# Reading a Nanobody Interface, One Swap at a Time

## The two chains and the site

The target was an Immunity protein 35 domain-containing protein from a Pseudonocardiaceae bacterium: MNLHVLDETLRRLGIPTTLVSLGSGVDSAWCVVPADSGSWEVYWLSQGTTYSHVVLDDEPTACYCLLGKLVYDQVLAGEFELPG

The binder was a nanobody, a single antibody domain that meets its target through three loops, CDR1 to CDR3. The starting design read: DVQLVESGGGLVHPGGSLRLSCAASGRTFLIRIIGWFRQAPGKDREFVAAIRWKSGRTYYADSVQGRFTISRDNDKNSVYLQMNSLKPEDTAVYYCAASAFPHFSPDEGLYDYWGRGTQVTVSS

In silico complex, binder last:
Amino acid sequence: MNLHVLDETLRRLGIPTTLVSLGSGVDSAWCVVPADSGSWEVYWLSQGTTYSHVVLDDEPTACYCLLGKLVYDQVLAGEFELPG
Amino acid sequence: DVQLVESGGGLVHPGGSLRLSCAASGRTFLIRIIGWFRQAPGKDREFVAAIRWKSGRTYYADSVQGRFTISRDNDKNSVYLQMNSLKPEDTAVYYCAASAFPHFSPDEGLYDYWGRGTQVTVSS
């Protein structure tokens, strides 16, 4: 899992990427970015403040983290229905 | 993008009631949380109430709990604030605000979309 595979996975799942930034910080979006330490960060960025901010050891882990957050957002928005 | 338009403000005596409306238009599928903030003259803008767009779960500031009720009309893409037992300290410009972030927060910095505001004045 890397940024390219994450982007392709989101498109194939039909998850909109309108509010997703892969590789850099963009206001009013979920961001996944590399840090200077070699770690990776995932957060929502709004008006210079980060929300739900996590620091992860590597790119694959950060990509899985953001994928999980985006899938769950689709469940909350009613776009994905849970079986049952 | 998302446009929010407030209405229903006005002048009312203490103990009175008002109902504010907020009509959402544009890319409303982005909205996850929507609600109301207010700003009195010379004060910071503060959280009043919010509702989750899909589930309808509600959140209130302590100062309005039990007096204000937030609701949503699914068919009209609109949010309402029923304000009862109004006090002079409720005097403010009331702003409709919405966020695409899926979790509730009273932090105004998390709200990406804002209306122009409607004035509420509670006075003898």
């Amino acid at each position: 899992m890397n940024l390219h595979v994450l982007d392709e996975t989101l498109r194939r799942l039909g998850i909109p990427t309108t509010l997703v930034s892969l590789g850099s910080g963009v206001d009013s979006a979920w961001c996944v970015v590399p840090a200077d330490s070699g770690s990776w960060e995932v957060y929502w960025l709004s008006q210079g403040t980060t929300y739900s901010h996590v620091v992860l050891d590597d790119e694959p882990t950060a990509c899985y983290c953001l994928l999980g957050k985006l899938v769950y957002d689709q469940v909350l928005a009613g776009e994905f229905e849970l079986p049952g | 993008d998302v446009q929010l338009v407030e209405s229903g403000g006005g002048l009312v005596h203490p103990g009175g009631s008002l109902r504010l409306s907020c009509a959402a238009s544009g890319r409303t599928f982005l909205i996850r949380i929507i609600g109301w903030f207010r700003q009195a003259p010379g004060k910071d803008r503060e959280f009043v109430a919010a509702i989750r767009w899909k589930s309808g779960r509600t959140y209130y500031a302590d100062s309005v709990q039990g007096r204000f009720t937030i609701s949503r009309d699914n068919d009209k893409n609109s949010v309402y604030l029923q304000m009862n037992s109004l006090k002079p300290e409720d005097t403010a410009v009331y702003y409709c605000a919405a966020s695409a972030f899926p979790h509730f927060s009273p932090d105004e910095g998390l709200y990406d979309y804002w209306g122009r505001g409607t004035q509420v004045t509670v006075s003898s």

Residues are numbered sequentially along each chain shown, not by an antibody scheme. Structures and outcomes alike were computed: each result is a predicted change in binding, and none was measured.

The site on the target combined strand residues (Ser28, Trp30, Trp44, Ser46, Thr49, Tyr51), helix residues (Tyr72, Asp73, Gln74, Leu76, Ala77) and loop residues (Leu19, Gln47, Ser52, Gly78). It therefore offered aromatic surface, small polar groups and an acidic residue. In the starting model, the binder's CDR3 covered most of the strands, Arg32 in CDR1 paired with the target's Asp73, and Lys54 in CDR2 lay against Gly78. Each variant below was built on the running best, the strongest predicted design so far.

## CDR2 and both ends of CDR3

The first variant combined S55G, H103F and G109P. Ser55, in CDR2, had no steady contact with the target. In CDR3, His103 made only slight contact with the target's Ser52, and the backbone of Gly109 hydrogen-bonded to Ser46. This variant was predicted to bind the target more tightly than the running best, and all three swaps were carried forward. Phe103 now lay against the target's Tyr72, while Pro109 kept the backbone bond to Ser46, added one to Gln47 and packed on Gln47. The added aromatic and nonpolar contact probably helped, but the three swaps were not separated.

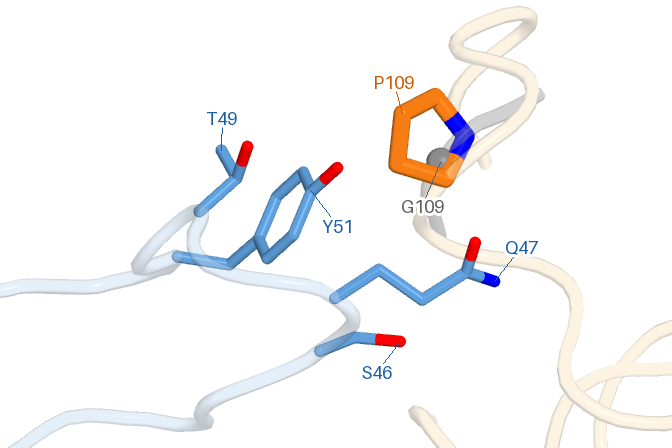
Close-up of G109P, with the old side chain gray, the new one orange and the target's Ser46, Gln47, Thr49 and Tyr51 blue. Here and below, any dashes link polar atoms that lie close in one sampled model; the discussion ignores those that don't recur across predictions.

## CDR3 along the target's strands

The next variant carried P102T, L110V and D112R. Pro102 packed on the target's Trp30. Leu110 packed on Tyr51 and hydrogen-bonded to it through its backbone. Asp112 hydrogen-bonded to Ser28 and Ser46, but sat near Asp27, which has the same charge. Predicted binding went down, by a wide margin, and the running best stood. The model placed none of the new residues reliably, so no new contacts could be read. Loss of nonpolar surface at 102 and 110 may have contributed.

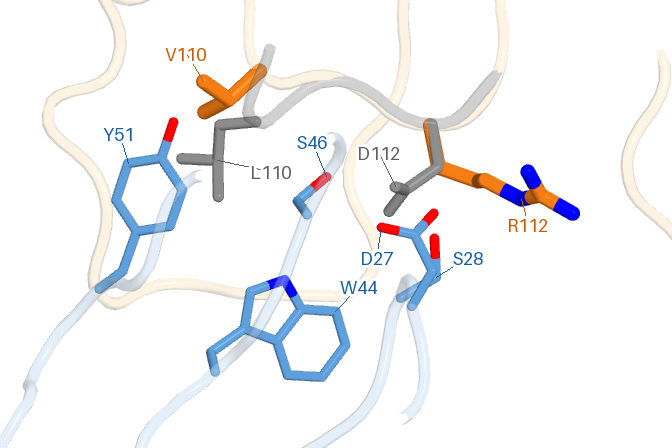
Close-up of D112R and L110V laid onto the earlier pose, with the target's Asp27, Ser28, Trp44, Ser46 and Tyr51.

F101V, P102N and D107F came together next. Phe101 touched the target's Trp30, Trp44, Tyr51 and Ser52, Pro102 packed on Trp30, and Asp107 hydrogen-bonded to and packed on Tyr51. With these swaps made, binding was likely to be much poorer, according to the prediction, and none was kept. The pose was again too uncertain to show new contacts. Loss of the aromatic ring at 101 was one plausible cause among three.

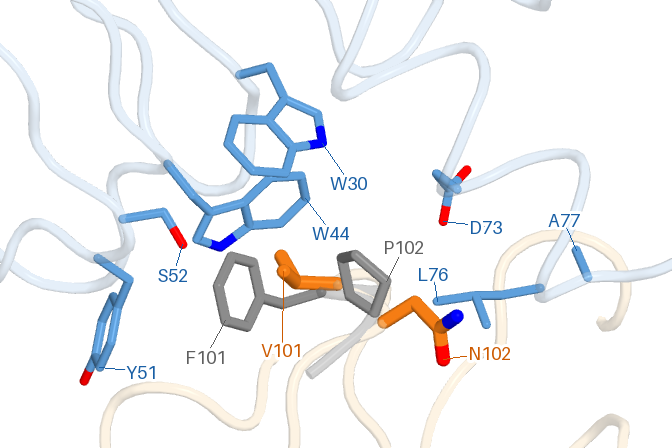
Close-up of F101V and P102N laid onto the earlier pose, with the target's Trp30, Trp44, Tyr51, Ser52, Asp73, Leu76 and Ala77.

Y111K and D112G altered the far end of CDR3. The backbone of Tyr111 hydrogen-bonded to the target's Gln47, and Asp112 still had its bonds to Ser28 and Ser46 beside Asp27. Upon these swaps, the complex was predicted to form far less readily, and the running best was unchanged. Without a dependable pose, the contacts did not explain the drop or show which swap mattered more.

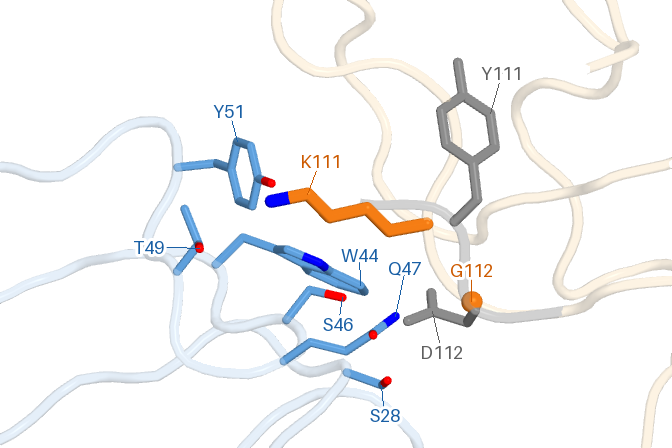
Close-up of D112G and Y111K laid onto the earlier pose, with the target's Ser28, Trp44, Ser46, Gln47, Thr49 and Tyr51.

F101V was then made alone, replacing the ring that met Trp30, Trp44, Tyr51 and Ser52 on the target. In this variant, recognition of the target was predicted to be far poorer than in the running best, so Phe101 stayed. The new valine could not be placed with confidence. Its smaller, non-aromatic side chain probably could not replace the phenylalanine's contact with so aromatic a surface.

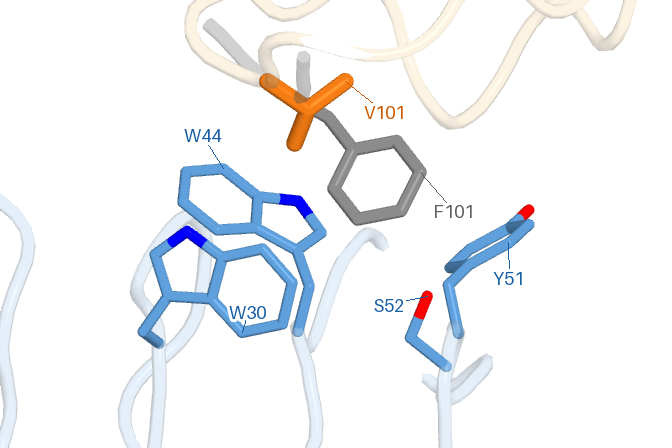
Close-up of F101V, with the target's Trp30, Trp44, Tyr51 and Ser52.

## Beside Asp27, Trp44 and Leu19

D112A removed an acidic side chain that hydrogen-bonded to the target's Ser28 and Ser46 but lay close to the like-charged Asp27. Relative to the running best, D112A was predicted to strengthen the association with the target, and it was carried forward. Ala112 only grazed Ser28 and Gln47, and Pro109 lost its packing on Gln47. Since contacts were lost, relief from repulsion near Asp27 is the likelier reason.

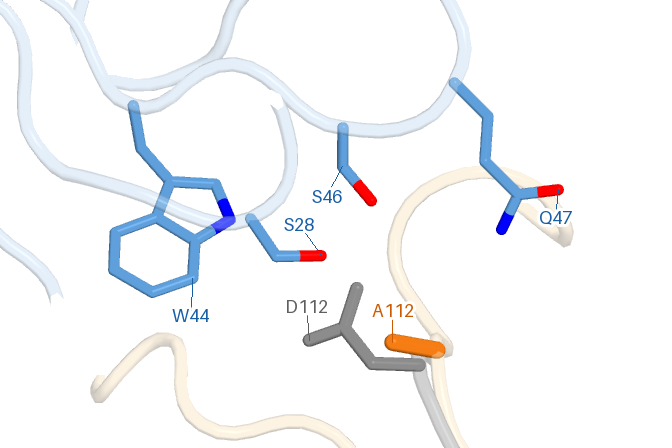
Close-up of D112A, with the target's Ser28, Trp44, Ser46 and Gln47.

A100L and P106D followed as a pair. Ala100 packed on the target's Trp44, whereas Pro106 had no steady contact. The A100L and P106D variant was predicted to bind more tightly than the running best, and both swaps were kept. Leu100 reached Leu19 as well as Trp44, while Asp106 still touched nothing steadily. The larger nonpolar side chain at 100 offers a sensible reason, though the contribution of P106D remained unknown.

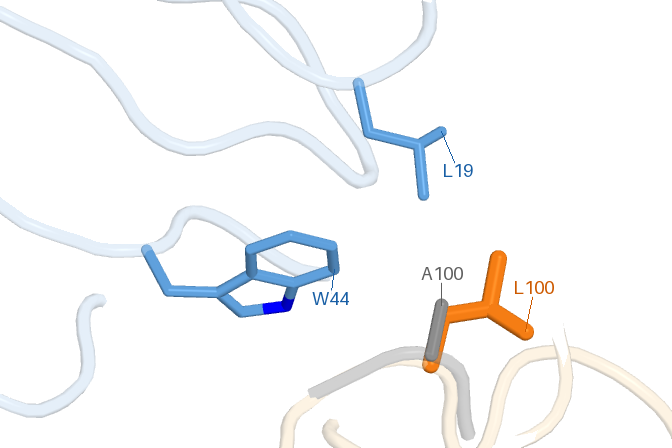
Close-up of A100L, with the target's Leu19 and Trp44.

## CDR2, the helix and the CDR3 aromatics

K54Q and L110G paired a CDR2 swap with one in CDR3. Lys54 packed on the target's Ala77 and Gly78, and Leu110 combined packing on Tyr51 with a backbone hydrogen bond to it. Predicted binding went down sharply, and neither swap was kept. Gln54 lay against Leu76 and Ala77, while Gly110 kept only the backbone bond. The lost side chain at 110 may have mattered, but the effect of K54Q could not be separated from it.

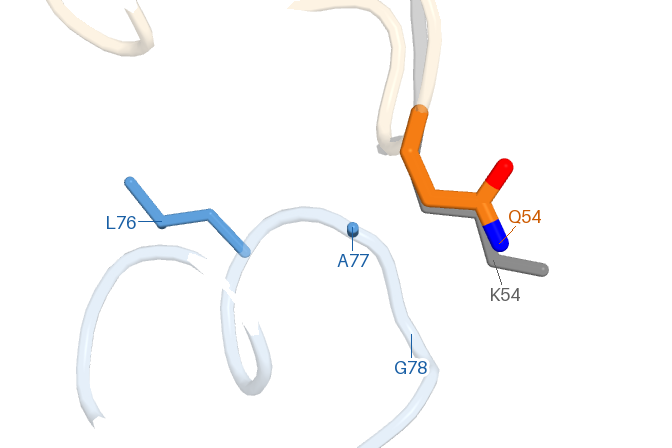
Close-up of K54Q, with the target's Leu76, Ala77 and Gly78.

F101W, D107I and Y111R changed three CDR3 contacts: Phe101 against the target's two tryptophans, Tyr51 and Ser52; Asp107 on Tyr51; and the Tyr111 backbone bond to Gln47. Binding was likely to be much poorer with these swaps, by the model's estimate, and the running best remained. No new contact was reliable. Isoleucine cannot supply the side-chain hydrogen bond that Asp107 made, but that was only one of three changes.

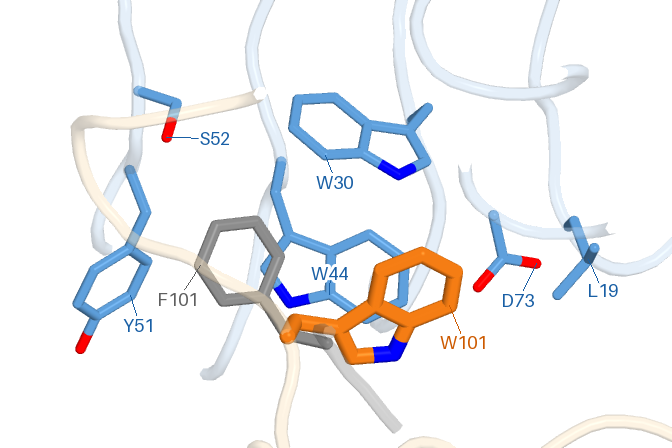
Close-up of F101W, with the target's Leu19, Trp30, Trp44, Tyr51, Ser52 and Asp73.

R52S, F101L and D107Y came next. Arg52, in CDR2, only brushed the target's Leu76, while Phe101 and Asp107 held their contacts with the strands. Upon these swaps, the complex was predicted to form far less readily, and all three were dropped. The pose was not trustworthy. Leucine's lack of an aromatic ring may have hurt at 101, alongside the loss of Asp107's charge.

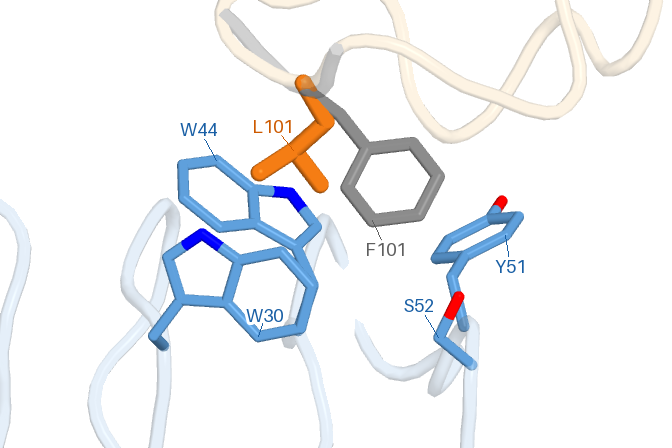
Close-up of F101L laid onto the earlier pose, with the target's Trp30, Trp44, Tyr51 and Ser52.

## Position 112 again

A112K put a positive charge where Ala112 only grazed the target's Ser28 and Gln47. Recognition was predicted to be about equal to that of the running best, so alanine stayed. Lys112 formed a salt bridge with Asp27 and both hydrogen-bonded to and packed on Ser28. Those added contacts brought no predicted gain, perhaps because holding a charged, flexible side chain in place offset them.

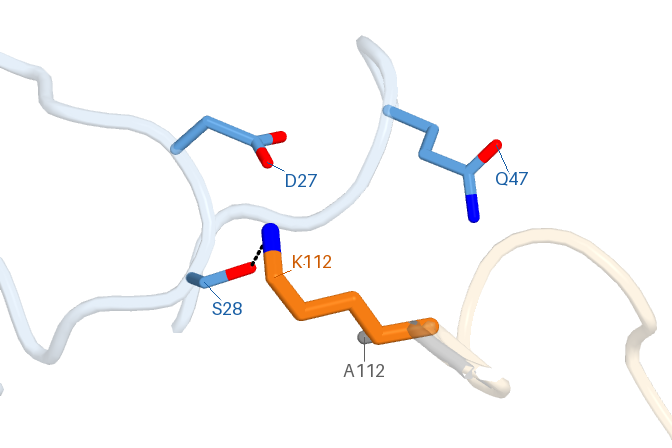
Close-up of A112K, with the target's Asp27, Ser28 and Gln47.

## The aromatic contacts and Tyr51

F101G, P102F and F103R rearranged three neighbors. Phe101 covered the target's Trp30, Trp44, Tyr51 and Ser52, Pro102 packed on Trp30, and Phe103 packed on Tyr72. Relative to the running best, these swaps were predicted to weaken the association severely, and none was retained. No confident contacts emerged. Glycine has no side chain to cover the tryptophans, a likely part of the loss, though the new phenylalanine and arginine were not tested apart from it.

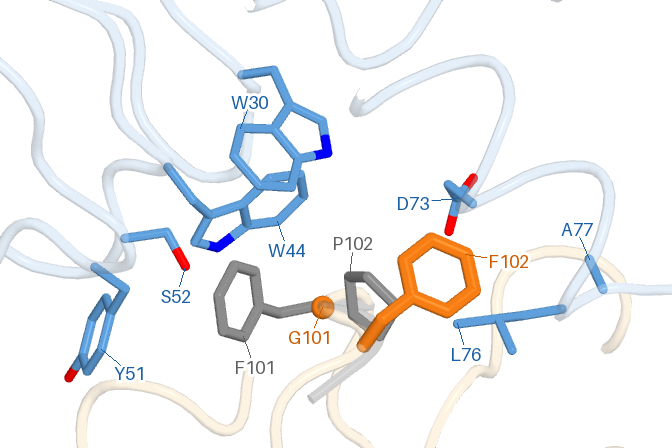
Close-up of P102F and F101G laid onto the earlier pose, with the target's Trp30, Trp44, Tyr51, Ser52, Asp73, Leu76 and Ala77.

F101L and F103L exchanged two aromatic rings for leucines, one facing Trp30, Trp44, Tyr51 and Ser52 on the target, the other Tyr72. This variant was predicted to bind far less tightly than the running best, which stayed as it was. The leucines had no dependable placement. Nonpolar character alone was apparently not enough across the two positions, though their shares were not separated.

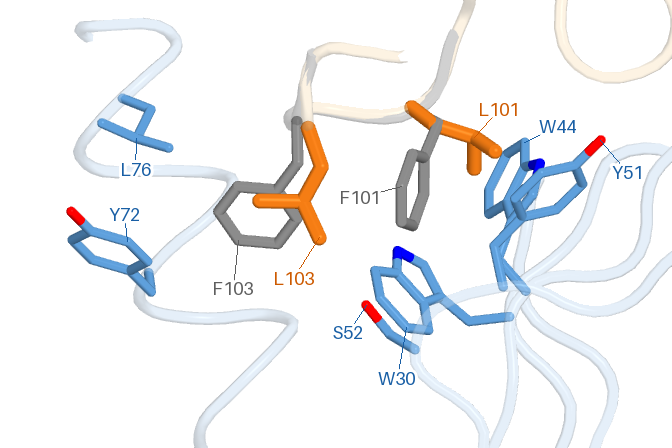
Close-up of F101L and F103L laid onto the earlier pose, with the target's Trp30, Trp44, Tyr51, Ser52, Tyr72 and Leu76.

D107Q replaced the aspartate that hydrogen-bonded to and packed on the target's Tyr51. Predicted binding went down, again by a large margin, and Asp107 remained. Gln107 had no steady contact, although Phe103 gained packing on Leu76. The loss of the Tyr51 contacts probably outweighed that gain; glutamine is polar, but longer and uncharged.

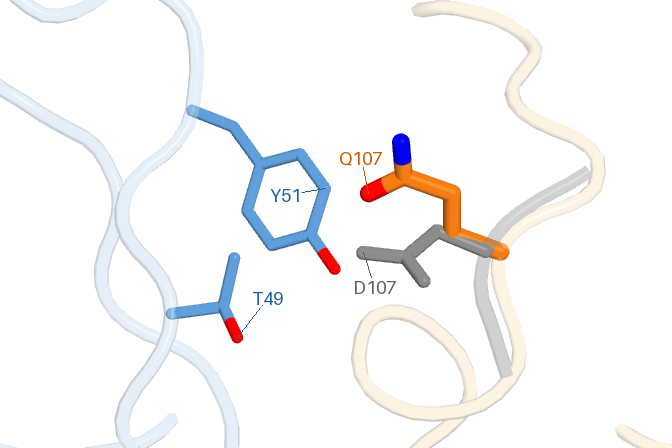
Close-up of D107Q, with the target's Thr49 and Tyr51.

## CDR1 and its CDR3 neighbors

R32K and L100V joined CDR1 to CDR3. Arg32 formed a salt bridge with the target's Asp73 and packed on Ala77, while Leu100 packed on Leu19 and Trp44. With both swaps made, predicted binding was likely to be much poorer, and neither was kept. The pose was unreliable. Lysine keeps the positive charge and valine is smaller than leucine, so reduced nonpolar contact at 100 was a possible cause, but not an isolated one.

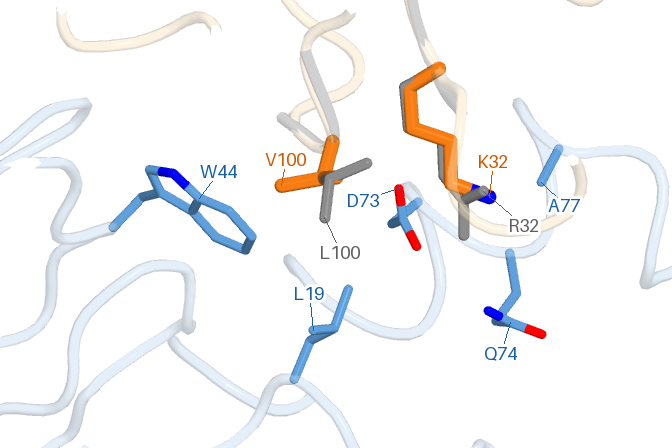
Close-up of R32K and L100V laid onto the earlier pose, with the target's Leu19, Trp44, Asp73, Gln74 and Ala77.

L100D, made alone, put an acidic group where Leu100 met the target's Leu19 and Trp44. Upon L100D, the complex was predicted to form far less readily, and leucine stayed. Asp100 could not be placed with confidence. A charged side chain was probably a poor match for that nonpolar surface.

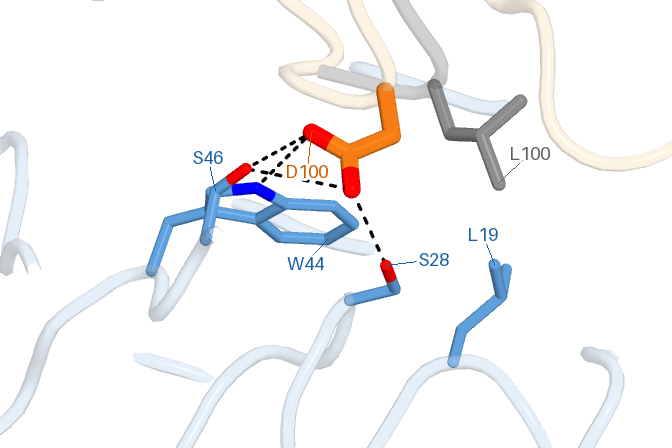
Close-up of L100D, with the target's Leu19, Ser28, Trp44 and Ser46.

L30M and F103Y came together. Leu30, in CDR1, touched the target's Leu19 only lightly, and Phe103 packed on Tyr72. Recognition was predicted to be poorer than in the running best, a plain loss, and both swaps were dropped. Met30 had no steady contact, Tyr103 still packed on Tyr72, and Leu100 lost its packing on Leu19. Weaker nonpolar contact around Leu19 may explain the result, but the two swaps were not separated.

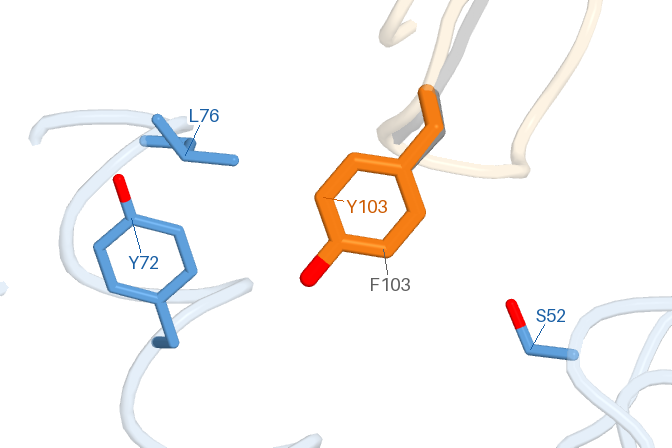
Close-up of F103Y, with the target's Ser52, Tyr72 and Leu76.

## The final design and what this target wants

The best design carried S55G, A100L, H103F, P106D, G109P and D112A. It was predicted to bind far better than the start, with moderate confidence in the modelled interface: DVQLVESGGGLVHPGGSLRLSCAASGRTFLIRIIGWFRQAPGKDREFVAAIRWKGGRTYYADSVQGRFTISRDNDKNSVYLQMNSLKPEDTAVYYCAASLFPFFSDDEPLYAYWGRGTQVTVSS

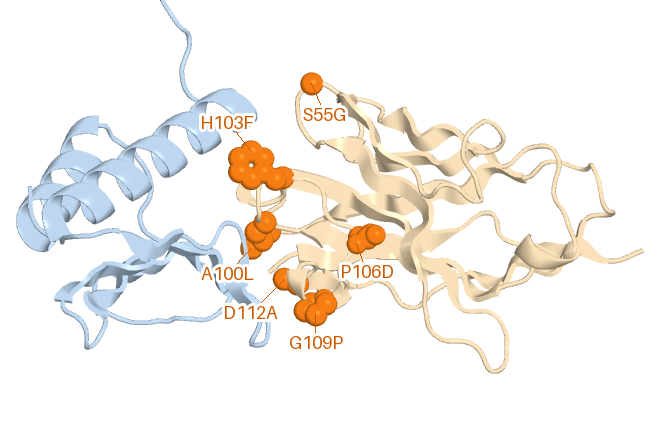
The whole final complex, with the target pale blue, the binder pale orange and the side chains that differ from the start shown as orange spheres.

The predictions favored a CDR3 that set nonpolar and aromatic side chains against the target's strands. Position 101 was the clearest case: phenylalanine covered Trp30, Trp44, Tyr51 and Ser52, and valine alone was predicted to cost a great deal. Leucine, glycine and tryptophan also failed there, but only in company. Position 100 favored leucine against Leu19 and Trp44, and aspartate alone was strongly disfavored; valine failed only alongside R32K.

Position 107 favored aspartate, whose contacts with Tyr51 were lost with glutamine. At 112, the predictions favored avoiding a negative charge near Asp27: alanine improved on aspartate, and lysine merely matched alanine.

Other lessons are more tentative. Phenylalanine at 103, facing Tyr72, and proline at 109, with backbone bonds to Ser46 and Gln47, arrived in a favorable group. Pro102, Leu110 and Tyr111 are best kept, since every variant that changed them was predicted to be far worse, though always with other swaps. The same caution applies to Arg32, opposite Asp73, and Lys54, beside Ala77 and Gly78.